Mutations in a minibinder against a grapevine UBN2 domain-containing protein

The target is a UBN2 domain-containing protein from Vitis vinifera.

Target sequence: MKENETIVEMITRFTDIVNGLKALGKTLKESEKVMKILRSLPSKWHTNVTAIQEAKDLTKLPMEELIGSLMTYEINLTKKL

Starting binder sequence: SIGELFLILDLLYQIIGVFQKKMKNPGDLAAVNEAKSIVEDVANGADAKEALKKLDKIVKKHVGDPKEAQQIINLFIEGITWLDDWLKRMANQ

Computed backbone of the complex, before any changes:
């Protein structure tokens, strides 16, 4: 729960700064945003990150789909009791 | 996570890059290096509020367009505040 909330907060802060950079003429490609987020994730996410990289074309993965995949994985991870 | 720290720093250096492009004299490496040093000082535990006061003065001095200056200052506020929050989280673990 808290780790999932921290990742959402991290993505929100990242997005706000990226939008501000875009307003000043600095545009990041969608694939660059995805890769930066994936690299920033805690080690417990490495299995999900590897699966995403193998299963999906990161040049075509929208941020919303990435966020959805991360949220689904977090829910499934917390159900392992 | 340490990965989040690297993301924060990467973005702060990109903000400095935009600052340099918007400066009246983009070749003024002293101003760019001063901004970098302030960011690095915060990463090493310097006071975030004092760092932002310094960055505000530097940006307003060197960026001619007041709207762009304020936009850059707002980005530094977001980035430095995020860095400070991260450091406090690590100190509390």
């Amino acid at each position: 729960m808290k780790e999932n909330e921290t990742i959402v907060e991290m993505i929100t802060r990242f997005t706000d700064i990226v939008n501000g950079l875009k307003a000043l003429g600095k545009t990041l490609k969608e694939s660059e945003k995805v890769m930066k987020i994936l690299r920033s994730l805690p080690s417990k996410w490495h299995t999900n990150v590897t699966a995403i990289q193998e299963a999906k074309d990161l040049t075509k993965l929208p941020m919303e789909e990435l966020i959805g995949s991360l949220m689904t994985y977090e829910i499934n991870l917390t159900k392992k009791l | 996570s340490i990965g989040e720290l690297f993301l924060i720093l990467d973005l702060l250096y990109q903000i400095i890059g935009v600052f340099q492009k918007k400066m009246k004299n983009p070749g003024d490496l002293a101003a760019v290096n001063e901004a970098k040093s302030i960011v690095e000082d915060v990463a090493n535990g310097a006071d975030a509020k004092e760092a932002l006061k310094k960055l505000d003065k530097i940006v307003k001095k060197h960026v001619g367009d007041p709207k762009e200056a304020q936009q850059i200052i707002n980005l530094f506020i977001e980035g430095i505040t995020w860095l400070d929050d991260w450091l406090k989280r690590m100190a509390n673990q």

All structures and effects are computed rather than measured, with each effect based on how a structure prediction model scores the interface.

1. The first candidate changes binder glutamate 78 to lysine and arginine 89 to phenylalanine, both in helix 4. Glu78 rests against target Ile17, while Arg89 has no lasting contact. Predicted affinity is essentially unchanged, so the starting design remains the parent, the best design so far. Lys78 keeps the Ile17 contact and forms a salt bridge with target Asp16, but this pairing brings no evident net gain. Phe89 finds no stable partner.

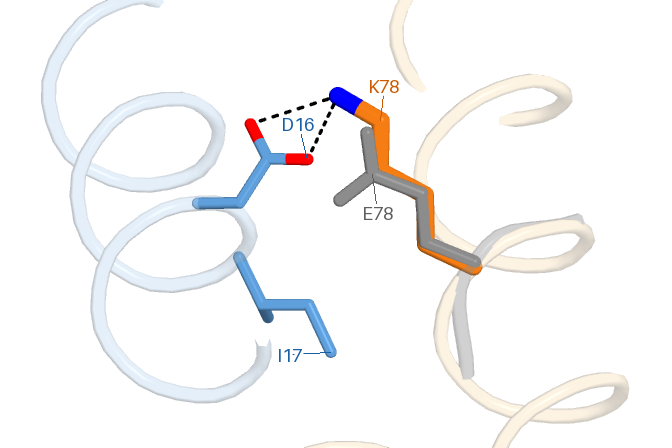
Glutamate 78 to lysine beside target Asp16 and Ile17, with the old side chain gray, the new one orange and target residues blue. The close-ups each come from a single predicted structure, whose polar contacts are dashed; the text counts only contacts that most of the models share.

2. This candidate changes serine 1 to histidine in the N-terminal loop and glutamate 68 to methionine in helix 4. Ser1 hydrogen-bonds to the backbone of target Ser40 and touches Pro42, and Glu68 lies against target Leu24. The pair is predicted to be tolerated, without displacing the parent. His1 stays on Pro42 and bonds to the backbone of target Leu41 instead, plausibly an even exchange. Met68 only grazes Leu24.

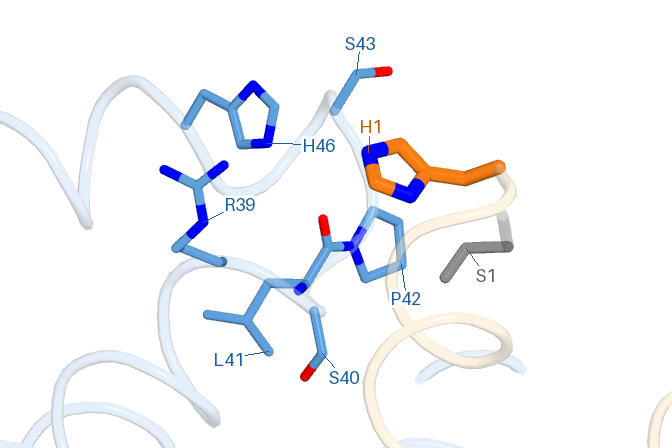
Serine 1 to histidine, near target Ser40, Leu41 and Pro42.

3. Two helix 1 mutations come together, leucine 11 to tyrosine and isoleucine 15 to threonine. Leu11 contacts target Phe14 and Ile17, and Ile15 also meets Ile17. Predicted affinity falls sharply, and no reliable binding pose emerges. Both mutations bring a hydroxyl toward a hydrophobic patch, and tyrosine adds bulk, so either could be responsible.

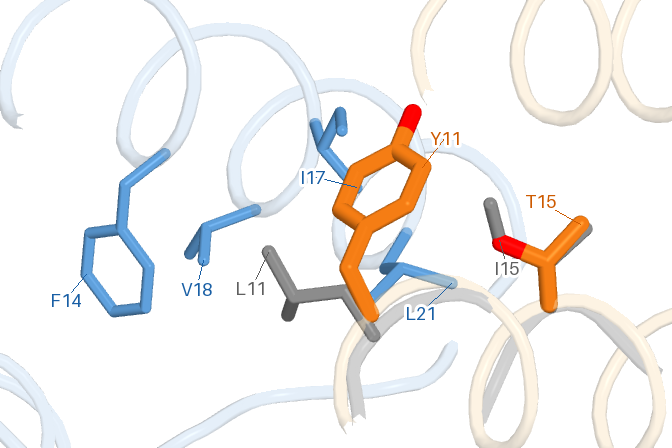
Leucine 11 to tyrosine and isoleucine 15 to threonine, overlaid on the parent's pose near target Phe14 and Ile17.

4. The mutations are glutamate 4 to leucine in helix 1 and leucine 75 to tyrosine in helix 4. Glu4 touches target Met10, while Leu75 sits against target Ile17, Gly20 and Leu21. The candidate is far inferior by the score and cannot be placed on the target with confidence. A tyrosine ring may be too large where the helices approach at Gly20, although its effect is not separated from that of Leu4.

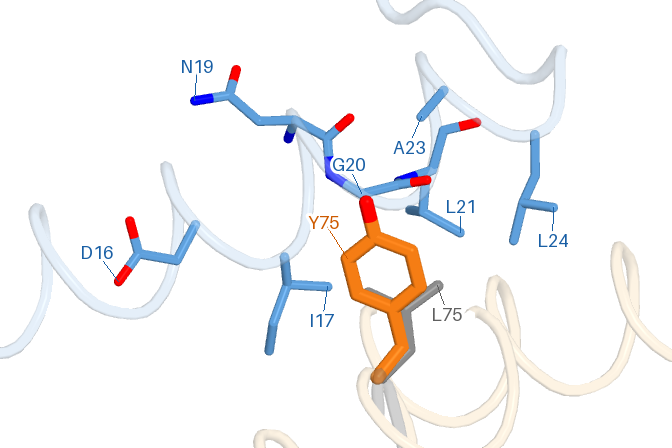
Leucine 75 to tyrosine, overlaid on the parent's pose near target Ile17, Gly20 and Leu21.

5. Helix 1 receives leucine 11 to tryptophan, glutamine 14 to phenylalanine and lysine 22 to histidine. Leu11 lies on target Phe14 and Ile17, Gln14 skims target Leu21, Lys26, Leu28 and Lys36, and Lys22 contacts target Leu24. The combination is predicted to be severely damaging, and the arrangement of the complex is uncertain. As in candidate 3, a large ring at position 11 may crowd the interface, here with a second new ring one turn away.

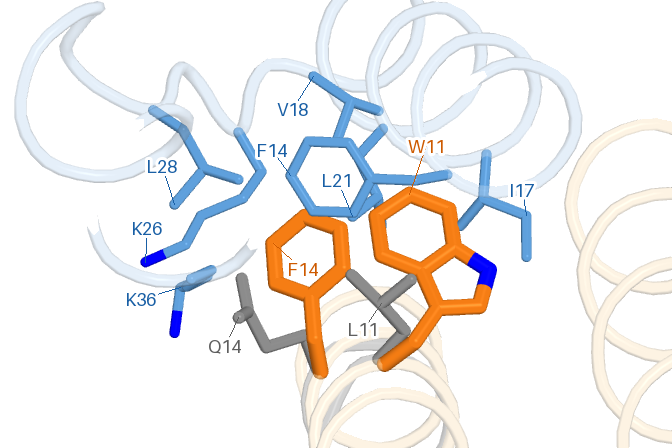
Leucine 11 to tryptophan and glutamine 14 to phenylalanine, overlaid on the parent's pose near target Phe14, Ile17, Leu21 and Leu28.

6. This candidate combines serine 1 to histidine, leucine 11 to isoleucine, glutamine 14 to tyrosine and leucine 75 to serine. Ser1 meets target Ser40 and Pro42, Gln14 makes only glancing contacts, and the two leucines together cover target Phe14, Ile17, Gly20 and Leu21. Predicted affinity falls. Ile11 preserves its predecessor's contacts, and Tyr14 settles against target Leu21, Lys26 and Leu28, bonding to the Lys26 backbone. However, His1 lacks a hydrogen bond and Ser75 retains only Leu21. Lost hydrophobic coverage at position 75 may outweigh the gains.

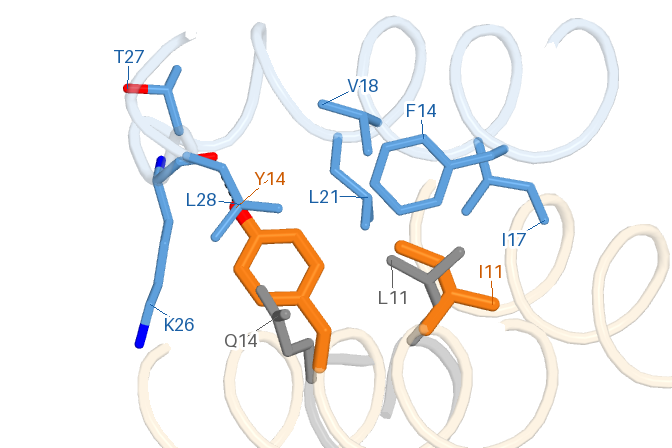
Glutamine 14 to tyrosine and leucine 11 to isoleucine, with target Phe14, Ile17, Leu21, Lys26 and Leu28.

7. Helix 4 receives glutamine 71 to lysine, glutamate 78 to lysine and threonine 81 to aspartate. Gln71 contacts target Leu24, Glu78 contacts target Ile17, and Thr81 brushes target Arg13. By the score, the candidate is about level with the parent, which is retained. Lys71 stays on Leu24, Lys78 again pairs with target Asp16, and Asp81 forms no salt bridge with Arg13. These charges may be too exposed to water to contribute much.

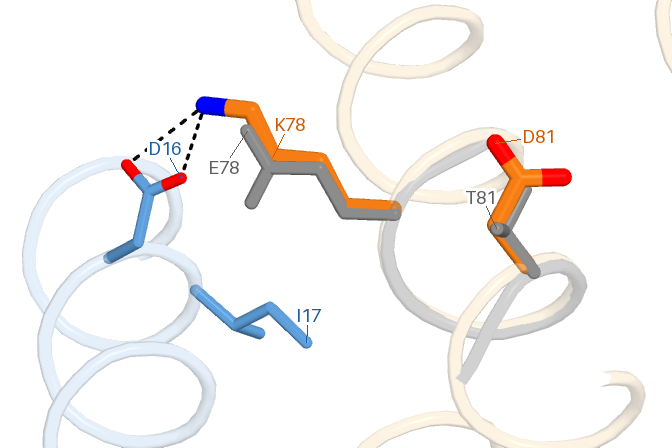
Glutamate 78 to lysine and threonine 81 to aspartate, with target Asp16 and Ile17.

8. The mutations are glutamate 4 to lysine, leucine 11 to valine, isoleucine 15 to methionine and glutamate 78 to leucine. Glu4 touches target Met10, and the other three share target Ile17, with Leu11 also on Phe14. The set is predicted to be neutral and is not carried forward. Lys4 forms a salt bridge with target Glu5, while Val11, Met15 and Leu78 all keep the earlier contacts. Position 11 thus appears to accept a somewhat smaller branched side chain that still reaches both partners.

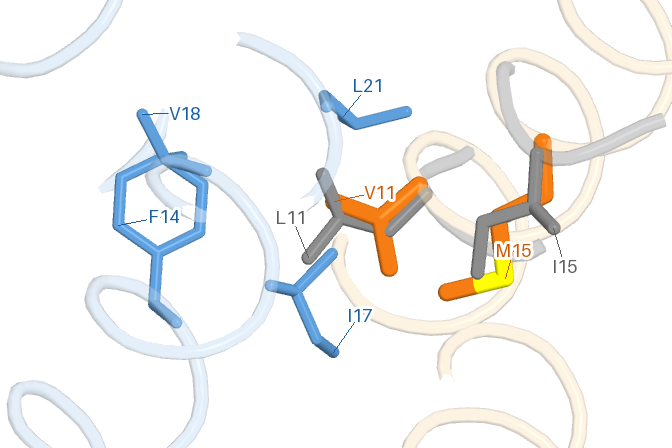
Leucine 11 to valine and isoleucine 15 to methionine, with target Phe14, Ile17, Val18 and Leu21.

9. Isoleucine 2 to asparagine, in the N-terminal loop, accompanies leucine 75 to valine, glutamate 78 to lysine and arginine 89 to phenylalanine. Ile2 and Arg89 have no persistent contacts, Leu75 covers target Ile17, Gly20 and Leu21, and Glu78 touches Ile17. The candidate is superior by the score and becomes the parent. Val75 keeps Ile17 and Gly20, Lys78 pairs with target Asp16, and Phe89 now reaches target Lys2 and Glu3. Binder Ile72 gains target Leu24, while Ile15 loses its packing on Ile17. Since Lys78 and Phe89 together are neutral in candidate 1, the gain probably requires Val75 or Asn2. The smaller valine may let helix 4 settle differently.

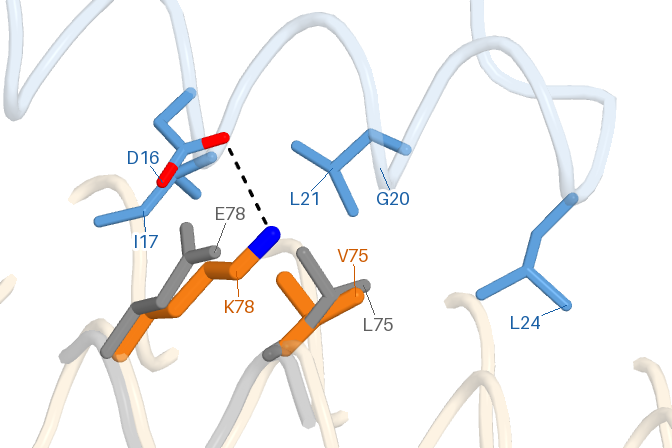
Leucine 75 to valine and glutamate 78 to lysine, with target Asp16, Ile17, Gly20 and Leu21.

10. The new parent receives glycine 3 to serine and glutamine 14 to methionine in helix 1, plus glutamate 68 to isoleucine. All three old residues make marginal contacts: Gly3 with target Arg39 and Ser40, Gln14 around target Leu21 and Leu28, and Glu68 with target Leu24. Predicted affinity rises, and all three mutations are carried forward. Ser3 rests on Ser40 and Met14 fits against target Leu21, Leu28 and Lys36, while Ile68 remains peripheral. Closer packing at positions 3 and 14 is a likely explanation, even though binder Ser1 loses its hydrogen bond.

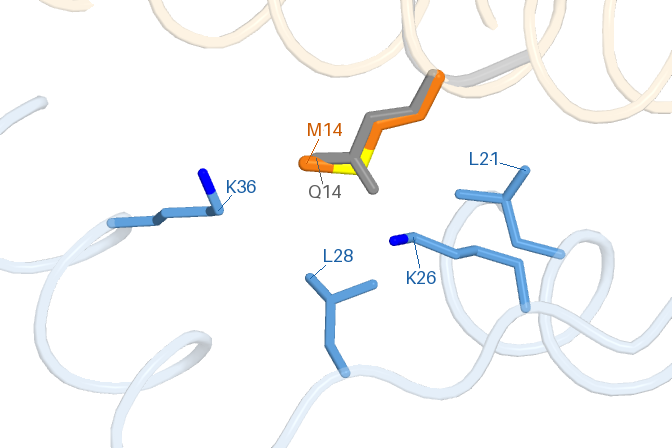
Glutamine 14 to methionine, among target Leu21, Lys26, Leu28 and Lys36.

11. This candidate changes glutamate 4 to lysine, leucine 7 to phenylalanine and lysine 22 to leucine in helix 1, and phenylalanine 89 to lysine. Glu4 bonds to the backbone of target Met1 near the like-charged Glu5, and Leu7 contacts target Phe14, Lys36 and Ser40. Lys22 grazes target Leu24, and Phe89 lies on target Lys2 and Glu3. The set is predicted to be damaging. Yet Lys4 pairs with Glu5, Phe7 adds target Met10, and Leu22 meets Leu24, so the contacts explain the result poorly. One possible cost is that Lys89 gives up the ring's contacts for target Asn4.

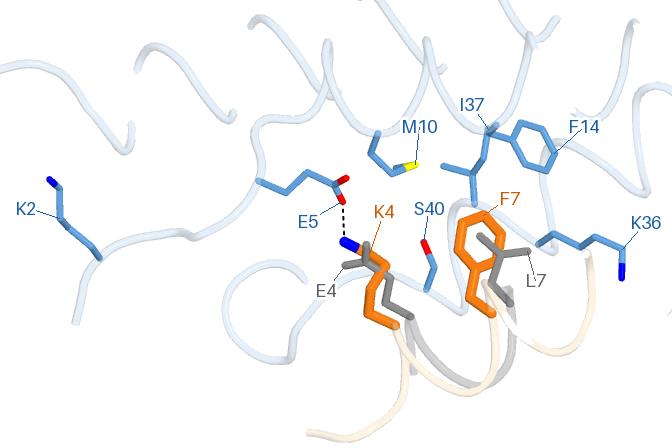
Leucine 7 to phenylalanine and glutamate 4 to lysine, with target Glu5, Met10, Phe14, Lys36 and Ser40.

12. The mutations are serine 3 to leucine, leucine 11 to lysine and isoleucine 68 to glutamine. Ser3 contacts target Ser40, Leu11 covers target Phe14 and Ile17, and Ile68 scarcely reaches target Leu24. Predicted affinity falls steeply, leaving no dependable pose. Burying a lysine charge against hydrophobic residues is the likeliest cause, though added bulk at position 3 could contribute.

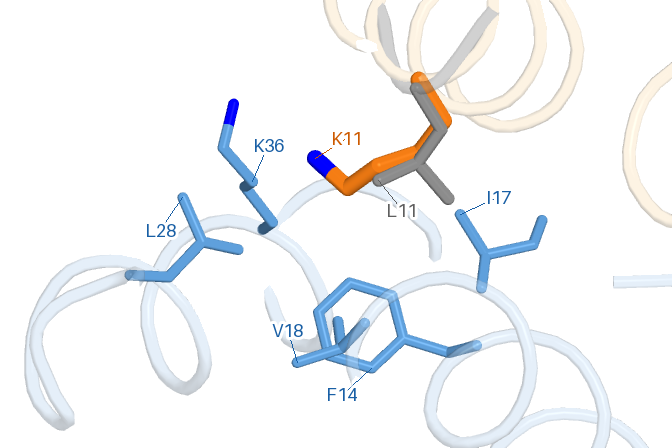
Leucine 11 to lysine, near target Phe14, Ile17 and Val18.

13. This candidate changes isoleucine 15 to tryptophan and lysine 78 to arginine. In the parent, Ile15 only skirts target Ile17 and Leu21, and Lys78 lies against target Asp16 and Ile17. The pair is predicted to be advantageous and defines the next parent. Trp15 spreads over target Gly20, Leu21 and Leu24, whereas Arg78 largely withdraws from its partners. Binder Met14, Val18 and Val75 each shed some packing. The indole probably supplies the gain by covering the shallow surface at Gly20, but it is not tested alone.

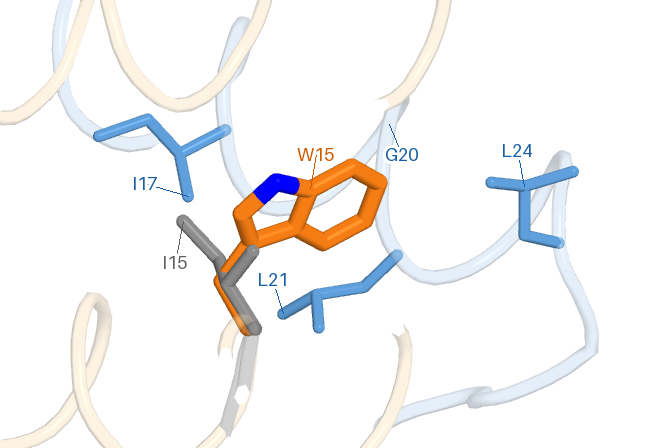
Isoleucine 15 to tryptophan, with target Ile17, Gly20, Leu21 and Leu24.

14. Glutamate 4 to serine, aspartate 10 to proline and lysine 22 to serine, all in helix 1, join glutamine 71 to lysine. Glu4 hydrogen-bonds to target Met1 and Ser40, Asp10 forms a salt bridge with target Lys36, and Lys22 and Gln71 contact target Leu24. The result is much inferior by the score, with no trustworthy pose. Proline is the leading suspect, since it cannot keep the salt bridge and tends to disrupt helices. Lys71, tolerated in candidate 7, is a less likely cause.

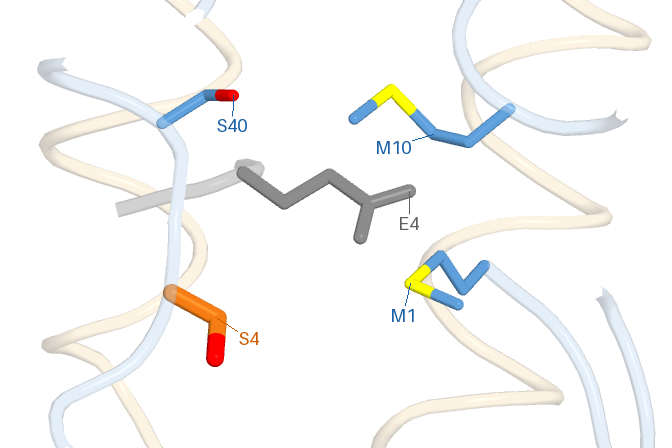
Glutamate 4 to serine, overlaid on the parent's pose near target Met1, Met10 and Ser40.

15. Leucine 11 to alanine is paired with phenylalanine 89 to asparagine. Leu11 contacts target Phe14 and Ile17, and Phe89 contacts target Lys2 and Glu3. A large fall in predicted affinity follows, and the binder's placement becomes uncertain. Alanine is probably too short to fill the space that leucine or valine occupies, and removal of the ring at position 89 may add to the loss.

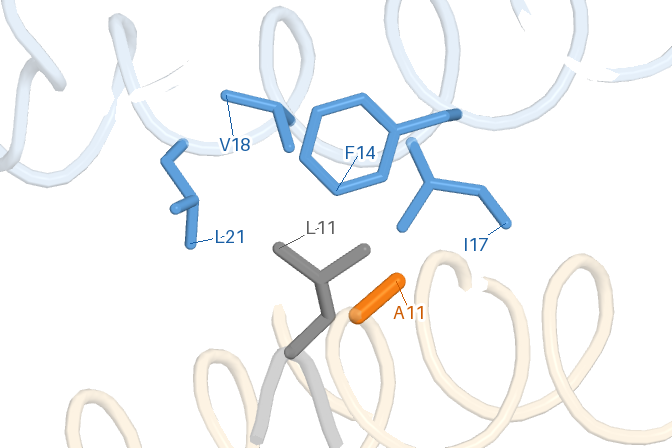
Leucine 11 to alanine, with target Phe14, Ile17, Val18 and Leu21.

16. The mutations are aspartate 10 to tyrosine and, in helix 4, tryptophan 82 to phenylalanine. Asp10 pairs with target Lys36, while Trp82 spans target Met10, Arg13, Phe14 and Ile17. Together they are predicted to be highly damaging, and no convincing complex is obtained. Phenylalanine may cover this broad patch incompletely. Loss of the salt bridge, shared with candidate 14, is also a plausible cause.

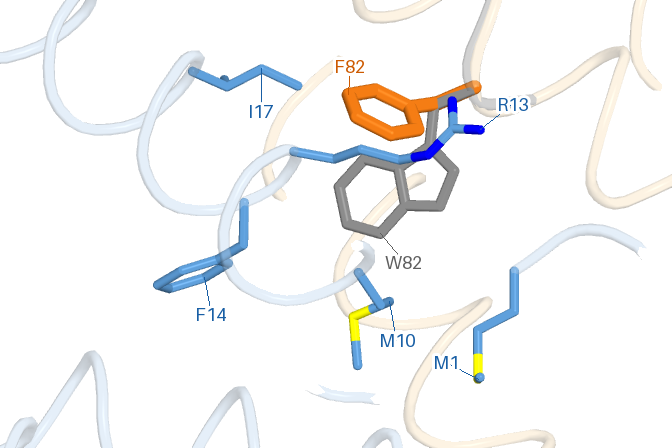
Tryptophan 82 to phenylalanine, overlaid on the parent's pose near target Met10, Arg13, Phe14 and Ile17.

17. This candidate changes methionine 14 to leucine, tryptophan 15 to isoleucine and glutamine 71 to glutamate. Met14 touches target Leu28, Trp15 covers target Gly20, Leu21 and Leu24, and Gln71 also meets Leu24. It is inferior to the parent by the score. Leu14 contacts Leu21 and Leu28 and Glu71 keeps Leu24, but Ile15 reaches only target Ile17, and binder Glu4 leaves target Met1. This supports a role for Trp15, although the other two mutations may share responsibility.

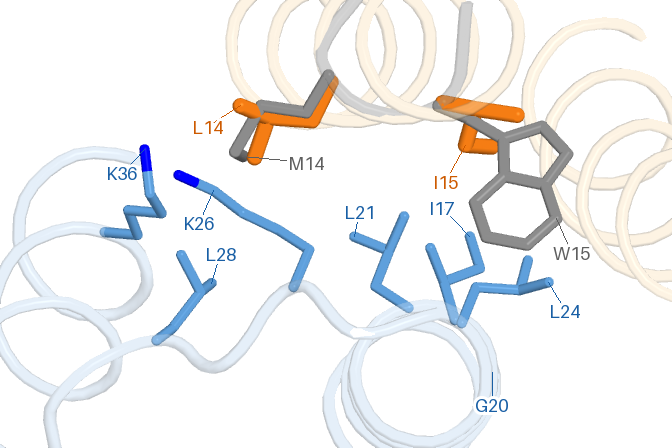
Methionine 14 to leucine and tryptophan 15 to isoleucine, with target Ile17, Gly20, Leu21, Leu24 and Leu28.

Candidate 13 is the best design overall. It is far superior to the starting design by the score, and its interface is modelled with confidence. It carries Asn2, Ser3, Met14, Trp15, Ile68, Val75, Arg78 and Phe89, accumulated through candidates 9, 10 and 13.

Final binder sequence: SNSELFLILDLLYMWIGVFQKKMKNPGDLAAVNEAKSIVEDVANGADAKEALKKLDKIVKKHVGDPKIAQQIINVFIRGITWLDDWLKFMANQ

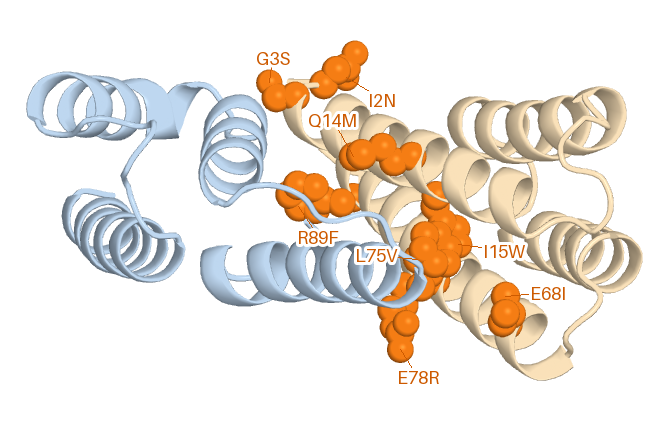
The final complex, with the target pale blue, the binder pale orange and side chains that differ from the start as orange spheres.

The predictions favor a binder whose helices 1 and 4 cover the hydrophobic strip formed by target Met10, Phe14, Ile17, Gly20, Leu21 and Leu24. Binder Leu7, Leu11 and Trp82 surround target Phe14 at its core. Position 11 appears to need a medium, branched aliphatic side chain such as leucine or valine. The preferred designs also have a flexible hydrophobic residue at 14, a broad aromatic at 15, a compact hydrophobic residue at 75 and phenylalanine at 89, with Val18, Lys22, Gln71 and Ile72 around target Leu24. They keep the salt bridges from Asp10 to target Lys36 and from Asp85 to target Arg13, whereas added pairs with target Asp16 or Glu5 show no clear benefit.

The predictions disfavor candidates with an aromatic residue, lysine or alanine at 11, tyrosine or serine at 75, proline or tyrosine at 10, or a smaller ring at 82. Because every candidate carries several mutations, these preferences for individual positions remain inferences.